Mutating a nanobody against a Bacillales HTH cro/C1-type domain-containing protein

Target sequence: MDKRNLRFMDVRQKLGLTQVEVAKNVGLSQSMIAHIEAGNKEPSKLYKLRIASLFSVSVEWLFYEQLYEGGVSYESKNSERLSNHS

Starting nanobody, numbered sequentially along the chain: EVQLVESGGGLVQAGESLRLSCAASGSVSNINMMGWYRQPPGKQREGVAAIFKNGATLYAESVKGRFAISKANAKNTVYLQMNSLRPEDTAVYYCKVVVNLVQYWGQGTQVTVSS

Predicted starting complex, target first:
């Protein structure tokens, strides 16, 4: 099972940023960014907020809505959108 | 789609200044990041500076203290103030704008710094 934070990796790459560049901007080490992407460590709430702010995405989407691939309960953002549309 | 208009390049002598601008238009409702890259003659493209939606900035070590990036949100425009220019700053400078996590690139503007 892939435990990597694929949304984090994807956003960083789409912004064209290295792990070092993200680390420098949010006040973490490069190795901590690598551990977050690999799913080996979870940053504190403060650093989650800093990273989400830097990436201009929600904390929930970046760190909480991708616990499982394939559309589990952390498609709740999608469920809220469906209820808004229906 | 997104269109980028770059301006401000040219030929200058070492020690002088230039200001680059890049205006984004079209479908630009959510700009994540705006920035500048450059490609020196015979070298690979390299990052110069970036500014994020939240106002955070990044600079290449070679330009820190000499270059300043800024933005005008109402105009969807990013600026690069380039002071104390050196011949090694000679390159084609490219604007990059990321909108809804999709990268858009300008056509490039030549900056030439003579000794």
């Amino acid at each position: 099972m892939d435990k990597r934070n694929l949304r984090f990796m994807d956003v960083r790459q789409k912004l064209g940023l290295t792990q070092v560049e993200v680390a420098k901007n949010v006040g973490l080490s490069q190795s901590m960014i690598a551990h977050i992407e690999a799913g080996n460590k979870e940053p504190s709430k403060l650093y989650k907020l800093r990273i989400a702010s830097l990436f201009s995405v929600s904390v929930e989407w970046l760190f909480y809505e991708q616990l499982y691939e394939g559309g589990v309960s952390y498609e709740s953002k999608n469920s809220e959108r469906l209820s808004n549309h229906s | 789609e997104v269109q980028l208009v770059e301006s401000g390049g040219g030929l200058v002598q070492a020690g002088e200044s230039l200001r680059l601008s890049c205006a984004a238009s079209g479908s630009v409702s959510n700009i994540n990041m705006m920035g500048w890259y450059r490609q020196p003659p015979g070298k690979q493209r390299e990052g110069v500076a970036a500014i994020f939606k939240n106002g955070a900035t990044l600079y290449a070590e070679s330009v820190k203290g000499r270059f300043a990036i800024s933005k005008a949100n109402a105009k969807n425009t990013v600026y690069l103030q380039m002071n104390s220019l050196r011949p090694e700053d000679t390159a084609v400078y490219y604007c990059k704008v990321v909108v809804n996590l999709v990268q858009y690139w300008g056509q490039g503007t030549q900056v030439t710094v003579s000794s």

Every structure and binding effect described here is predicted by computation, not measured.

Variant 1. The first template is the starting nanobody, and p.Lys53Gly removes a CDR2 side chain that only grazes target Ser56. The mutation is predicted to be neutral and is not kept. Binder Asn30 and Asn32 gain backbone hydrogen bonds to the target and Leu101 reaches target Trp61, but contacts with target Lys14 and Leu15 are lost, so the changes may cancel.

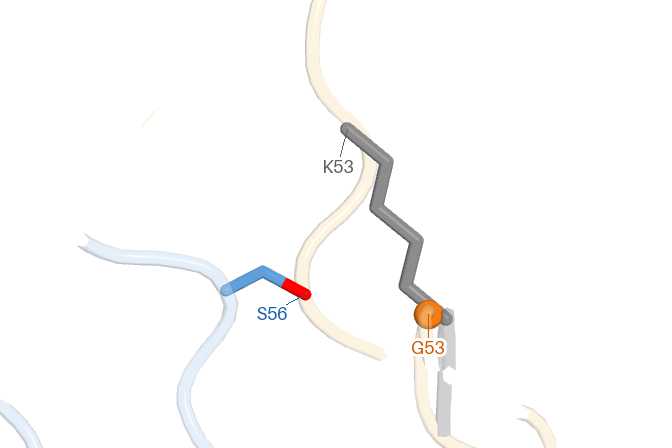
p.Lys53Gly beside target Ser56, with the old side chain gray, the new one orange and target residues blue. Only one of the repeated predictions is pictured each time, with dashes for its possible hydrogen bonds; the text goes by what most predictions agree on, which may be fewer bonds.

Variant 2. In CDR1, p.Asn32Gln lengthens a residue resting against target Leu15. Computed binding goes down. Gln32 hydrogen-bonds to the backbone of target Phe55 and meets Ser56 but leaves Leu15, suggesting that the longer amide fits less well.

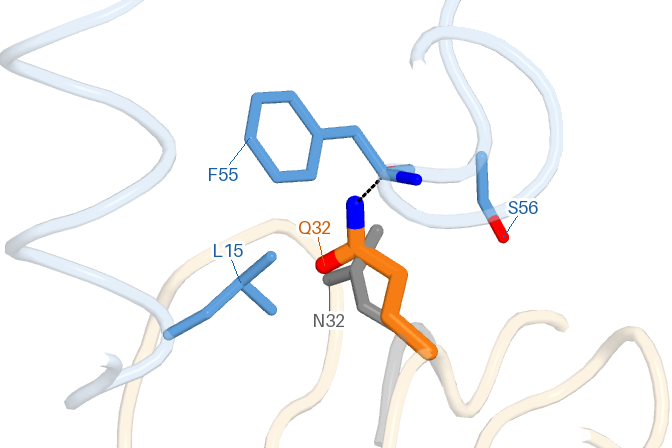
p.Asn32Gln with target Leu15, Phe55 and Ser56.

Variant 3. p.Val98Tyr/p.Leu101Asp changes CDR3, where Val98 touches target Leu15 and Leu101 covers target Val11, Lys14 and Leu15. The pair is predicted to be strongly deleterious. No reliable pose emerges. A carboxylate should be costly on this greasy patch, though the tyrosine may share the blame.

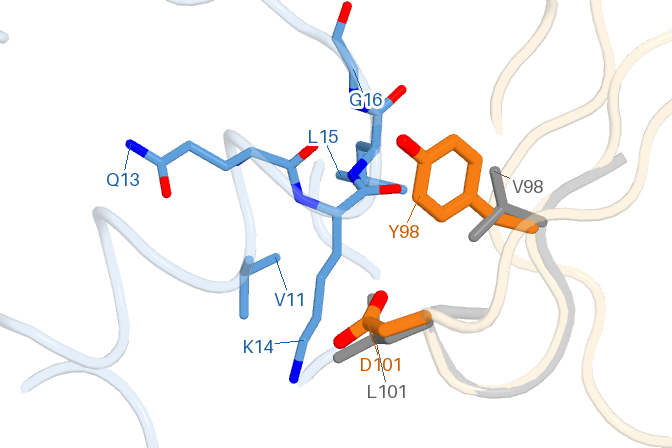
p.Val98Tyr/p.Leu101Asp laid onto the template's pose, near target Val11, Lys14 and Leu15.

Variant 4. p.Asn32Tyr puts an aromatic ring at the CDR1 contact with target Leu15. By the model, this variant is far less likely to bind. It cannot be placed with confidence, perhaps because the ring needs more room than the site offers.

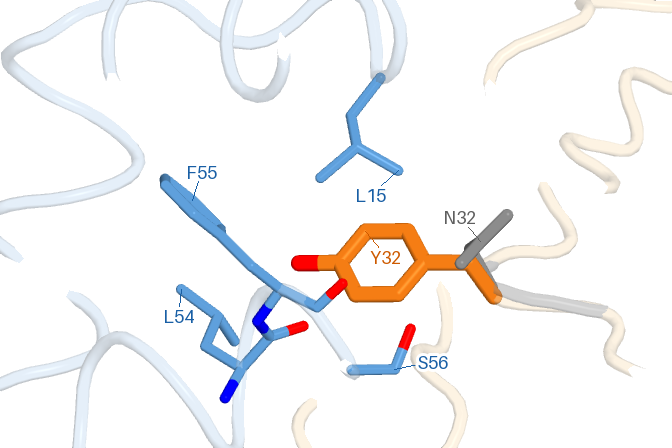
p.Asn32Tyr laid onto the template's pose, near target Leu15, Leu54, Phe55 and Ser56.

Variant 5. p.Ser29Gly/p.Gln103Glu alters a CDR1 serine with no lasting target contact and a CDR3 glutamine that lies against target Lys14 and hydrogen-bonds to its backbone. Computed binding goes up, and this becomes the template. The pose shifts: binder Asn30 bonds to the target backbone at Ser56, and Asn32 at Phe55 and Ser56. Binder Asn32 leaves target Leu15, while Asn54 and Lys96 lose their bonds to target Ser53 and Leu15, respectively. Gly29 makes no steady contact and Glu103 only brushes Lys14, so the gain may come from reseating CDR1. Neither mutation can be credited alone.

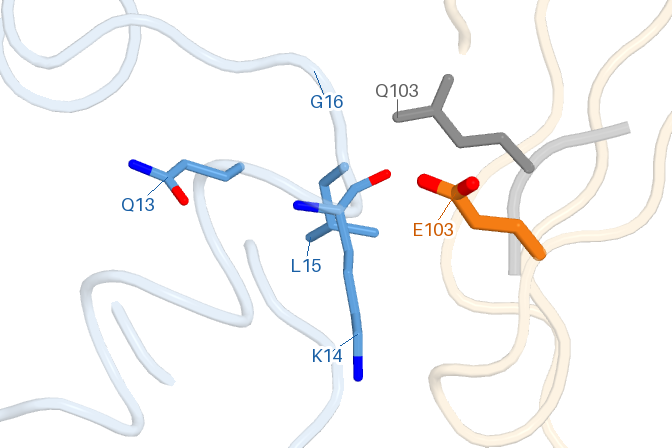
p.Gln103Glu with target Gln13, Lys14, Leu15 and Gly16.

Variant 6. p.Asn32Arg/p.Lys96Asp replaces Asn32, now bonded to the backbone of target Phe55 and Ser56, and CDR3 Lys96, now bonded to that of target Lys14. The variant badly underperforms in silico. Its pose is uncertain. Arginine may be too long, and aspartate cannot donate a hydrogen bond as lysine does; either could be responsible.

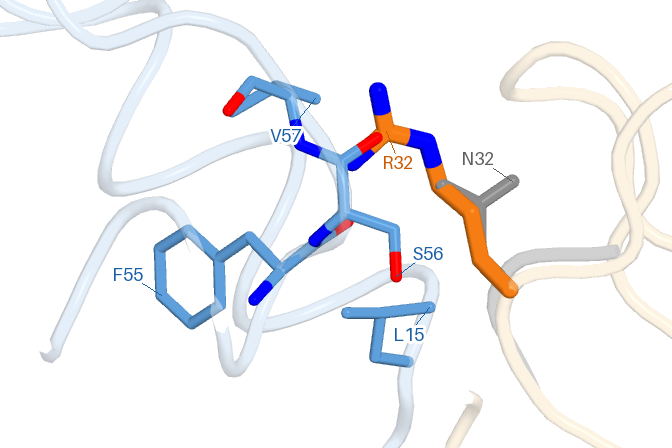
p.Asn32Arg laid onto the template's pose, near target Leu15, Phe55, Ser56 and Val57.

Variant 7. p.Leu58Tyr/p.Leu101Val changes the CDR2 leucine on target Leu17 and Glu21 and the CDR3 leucine on target Val11, Val57 and Trp61. The result is predicted to bind worse. Tyr58 keeps only Glu21, and Val101 keeps Val11 while adding a backbone hydrogen bond to target Lys14, which binder Glu103 also packs against. Lost hydrophobic contact at either position probably outweighs these additions.

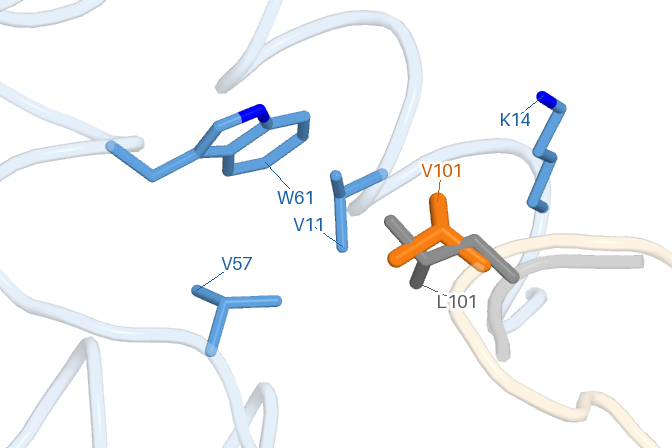
p.Leu101Val with target Val11, Lys14, Val57 and Trp61.

Variant 8. p.Asn32Tyr/p.Leu101Ile swaps the asparagine bonded to target Phe55 and Ser56 and rebranches the leucine on target Val11, Val57 and Trp61. Computed binding drops sharply. No dependable pose is found. Tyr32 did this alone on the earlier template, so little can be inferred about Ile101.

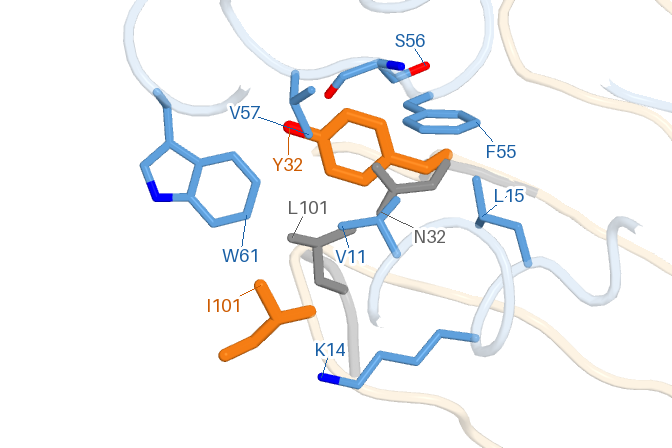
p.Asn32Tyr/p.Leu101Ile laid onto the template's pose, near target Val11, Leu15, Phe55, Ser56 and Trp61.

Variant 9. p.Val98Tyr, by itself this time, enlarges the valine on target Leu15. It is predicted to be deleterious. Tyr98 touches target Lys14 and Leu15 and bonds to the Lys14 backbone, but the pose moves. Binder Asn30 gains a bond to target Ser56, while Met33 loses target Leu15, Asn54 loses target Ser53 and Lys96 loses its Lys14 bond. The ring seems to win its contacts at the expense of others.

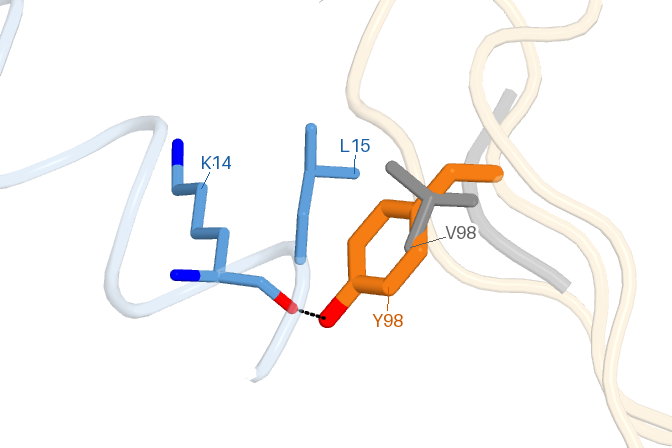
p.Val98Tyr with target Lys14 and Leu15.

Variant 10. p.Asn32Gly deletes the side chain at the contact with target Phe55 and Ser56. This is predicted to bind much worse. The model settles on no convincing pose. Since both larger and smaller replacements do poorly, the site likely needs asparagine's particular reach and hydrogen bonding.

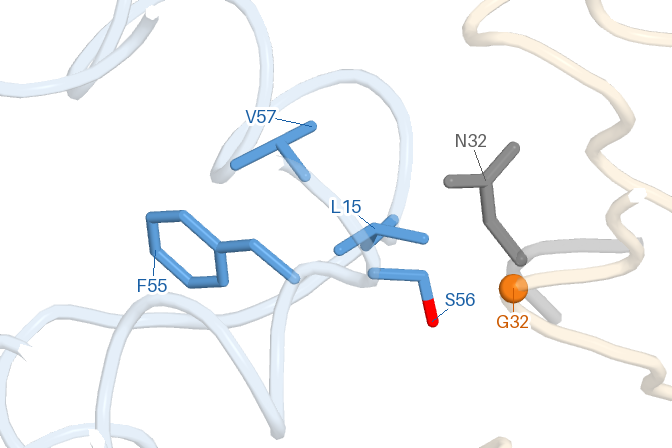
p.Asn32Gly with target Leu15, Phe55, Ser56 and Val57.

Variant 11. p.Lys53Tyr/p.Ala56Ile adds bulk to CDR2, where Lys53 now rests on target Ser56 and Ala56 skims target Asn25 and Leu54. The pair is predicted to be highly deleterious. Tyr53 stays on target Ser56 and Ile56 meets Asn25, but the pose shifts and binder Leu58 leaves target Leu17. One or both side chains may push the loop out of place.

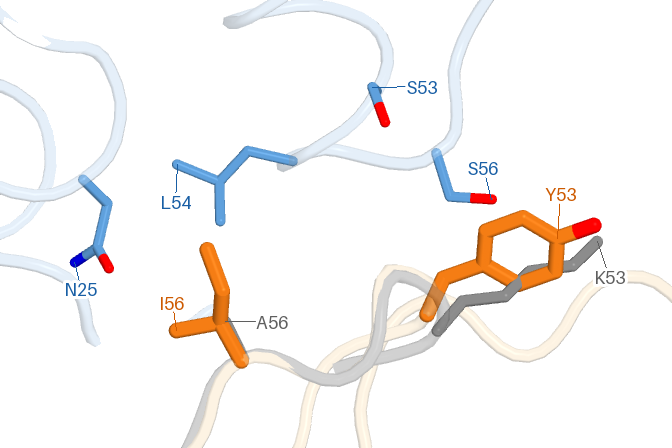
p.Lys53Tyr/p.Ala56Ile with the old binder laid onto the new pose, near target Asn25, Ser53, Leu54 and Ser56.

Variant 12. p.Lys53Gly is tried on the current template, where the lysine lies against target Ser56. It outperforms in silico and becomes the new template. Gly53 only grazes target Leu54 and Ser56, but binder Asn32 regains target Leu15 and Glu103 packs against target Lys14. Removing the lysine may let the surfaces settle together. The same mutation was neutral in variant 1, so its predicted value depends on the background.

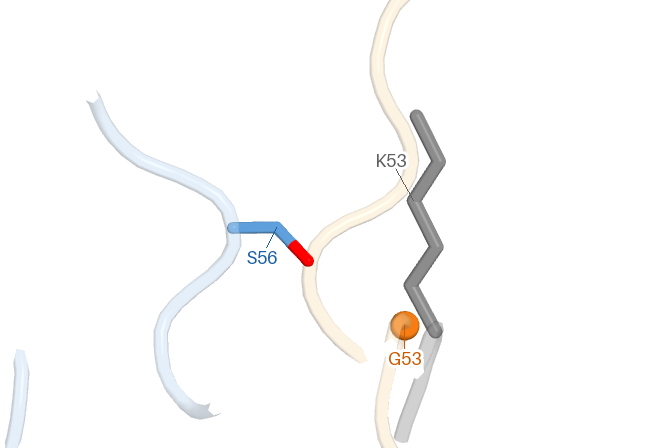
p.Lys53Gly beside target Ser56.

Variant 13. p.Phe52Leu/p.Leu58Phe exchanges the CDR2 phenylalanine on target Leu15, Leu17 and Leu54 with the leucine on target Leu17 and Glu21. Computed binding holds about level, and the template stays. Leu52 keeps only Leu54 and binder Asn32 loses Leu15, but Phe58 spreads over target Leu17, Glu21, Asn25 and Leu54. The relocated ring plausibly makes up the loss.

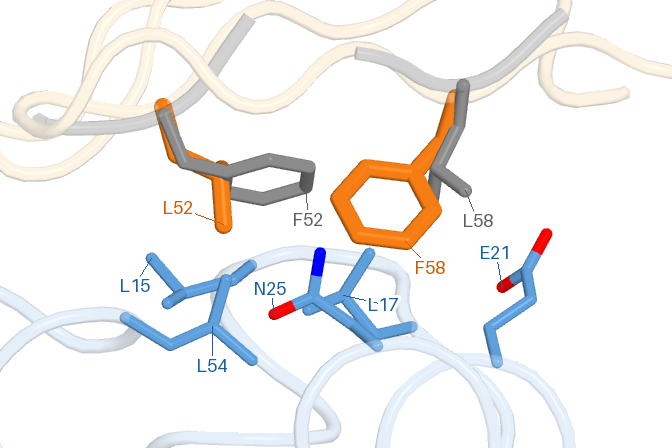
p.Phe52Leu/p.Leu58Phe with target Leu15, Leu17, Glu21, Asn25 and Leu54.

Variant 14. p.Leu58Ile reshapes the side chain on target Leu17 and Glu21. It is predicted to be neutral and is not carried forward. Ile58 keeps the same partners, so this spot apparently tolerates either branching pattern.

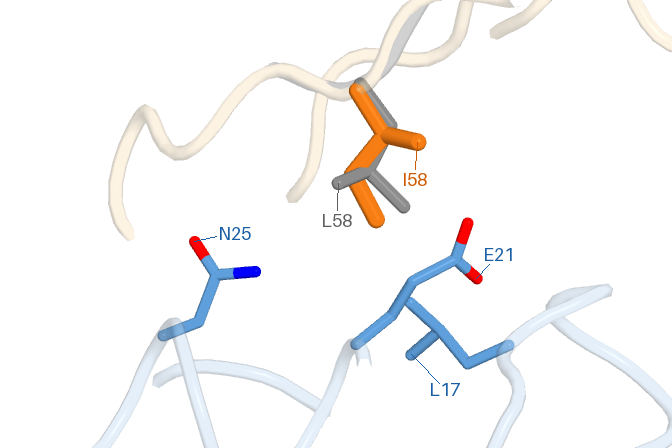
p.Leu58Ile with target Leu17, Glu21 and Asn25.

Variant 15. p.Asn54His/p.Val98Trp puts rings in place of the CDR2 asparagine on target Ser53 and Leu54 and the valine on target Lys14 and Leu15. The model rates it much less likely to bind. No trustworthy pose results. Crowding at binder position 98 would agree with variant 9, but His54 may contribute too.

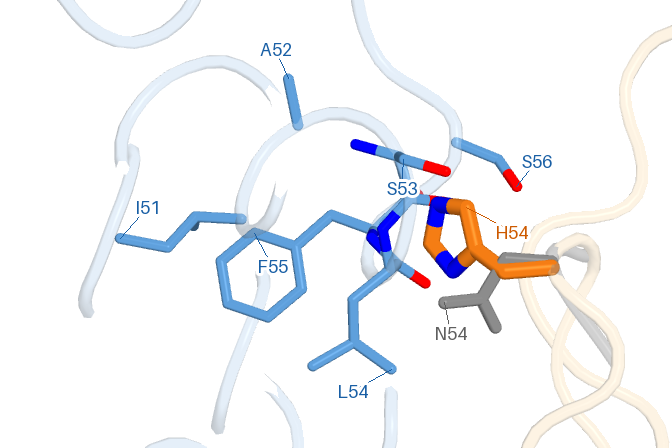
p.Asn54His laid onto the template's pose, near target Ser53, Leu54, Phe55 and Ser56.

Variant 16. p.Phe52Ile/p.Leu101Pro replaces the ring on target Leu15, Leu17 and Leu54, and the leucine that covers target Val11, Val57 and Trp61 and bonds through its backbone to Lys14. Computed binding falls steeply. In a shifted pose, Ile52 loses Leu15 and Pro101 retains only the backbone bond. Lost hydrophobic packing is the likely cost, though the mutations' shares are unknown.

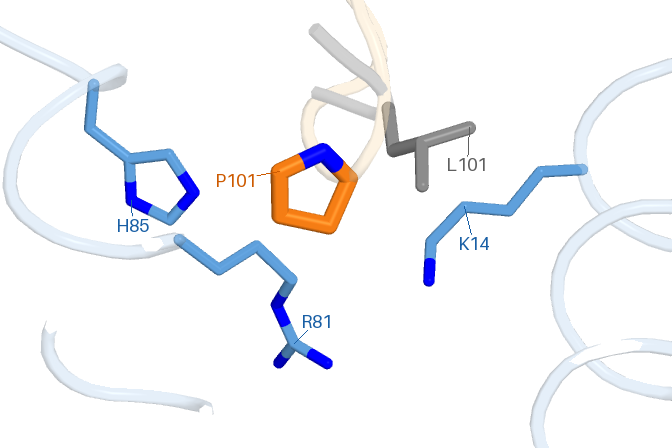
p.Leu101Pro with the old binder laid onto the new pose, near target Lys14, Arg81 and His85.

Variant 17. p.Ile31His changes a CDR1 residue in only glancing contact with target Ser56. It underperforms by a wide margin in silico. His31 is just as peripheral, yet the pose moves: binder Asn30 loses its bond to target Ser56, Asn32 leaves target Leu15 and Glu103 leaves target Lys14. Its own contacts do not explain this; Ile31 may help shape the loop.

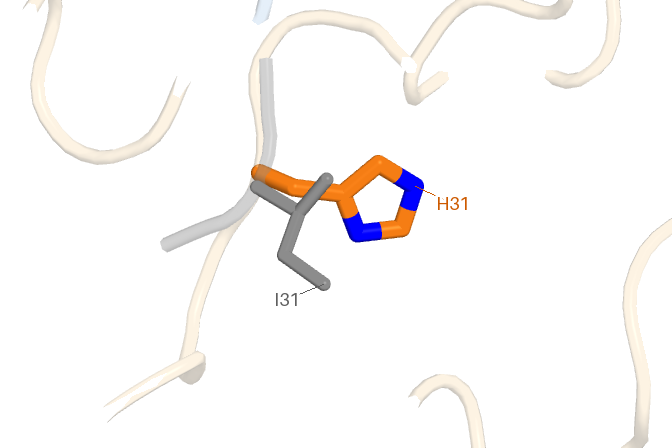
p.Ile31His with the old binder laid onto the new pose and no target residue near enough to draw.

The best design overall is variant 12, carrying p.Ser29Gly/p.Lys53Gly/p.Gln103Glu. It is predicted to bind far better than the starting nanobody, with a confidently modelled interface.

Final sequence: EVQLVESGGGLVQAGESLRLSCAASGSVGNINMMGWYRQPPGKQREGVAAIFGNGATLYAESVKGRFAISKANAKNTVYLQMNSLRPEDTAVYYCKVVVNLVEYWGQGTQVTVSS

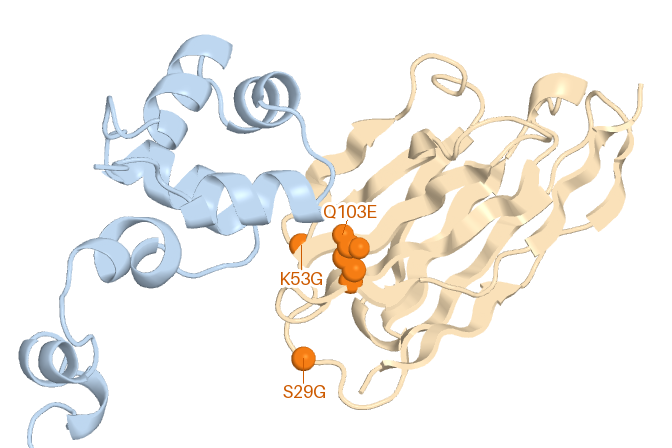
The final complex, with the target pale blue, the binder pale orange and side chains that differ from the start as orange spheres.

For this target, the predictions favor hydrophobic cover flanked by hydrogen bonds to exposed backbone. Binder Phe52 covers target Leu15, Leu17 and Leu54, compact Val98 sits on Lys14 and Leu15, and Leu101 spans Val11, Val57 and Trp61. Binder position 58 takes leucine or isoleucine, or phenylalanine when paired with Leu52.

On the polar side, the model prefers binder Asn32 to every replacement tried, bonded to the backbone of target Phe55 and Ser56, with Asn30 assisting at Ser56. Binder Asn54 rests on target Ser53 and Leu54, while Lys96 and Glu103 meet target Lys14. Glycine suits binder position 53 once Gly29 and Glu103 are present.

The predictions argue against replacing binder Asn32, putting histidine at 31 or placing a large ring at 98. On evidence from paired mutations only, they also disfavor shortening or charging Leu101, reversing the charge of Lys96 and adding bulk at binder positions 53 and 56.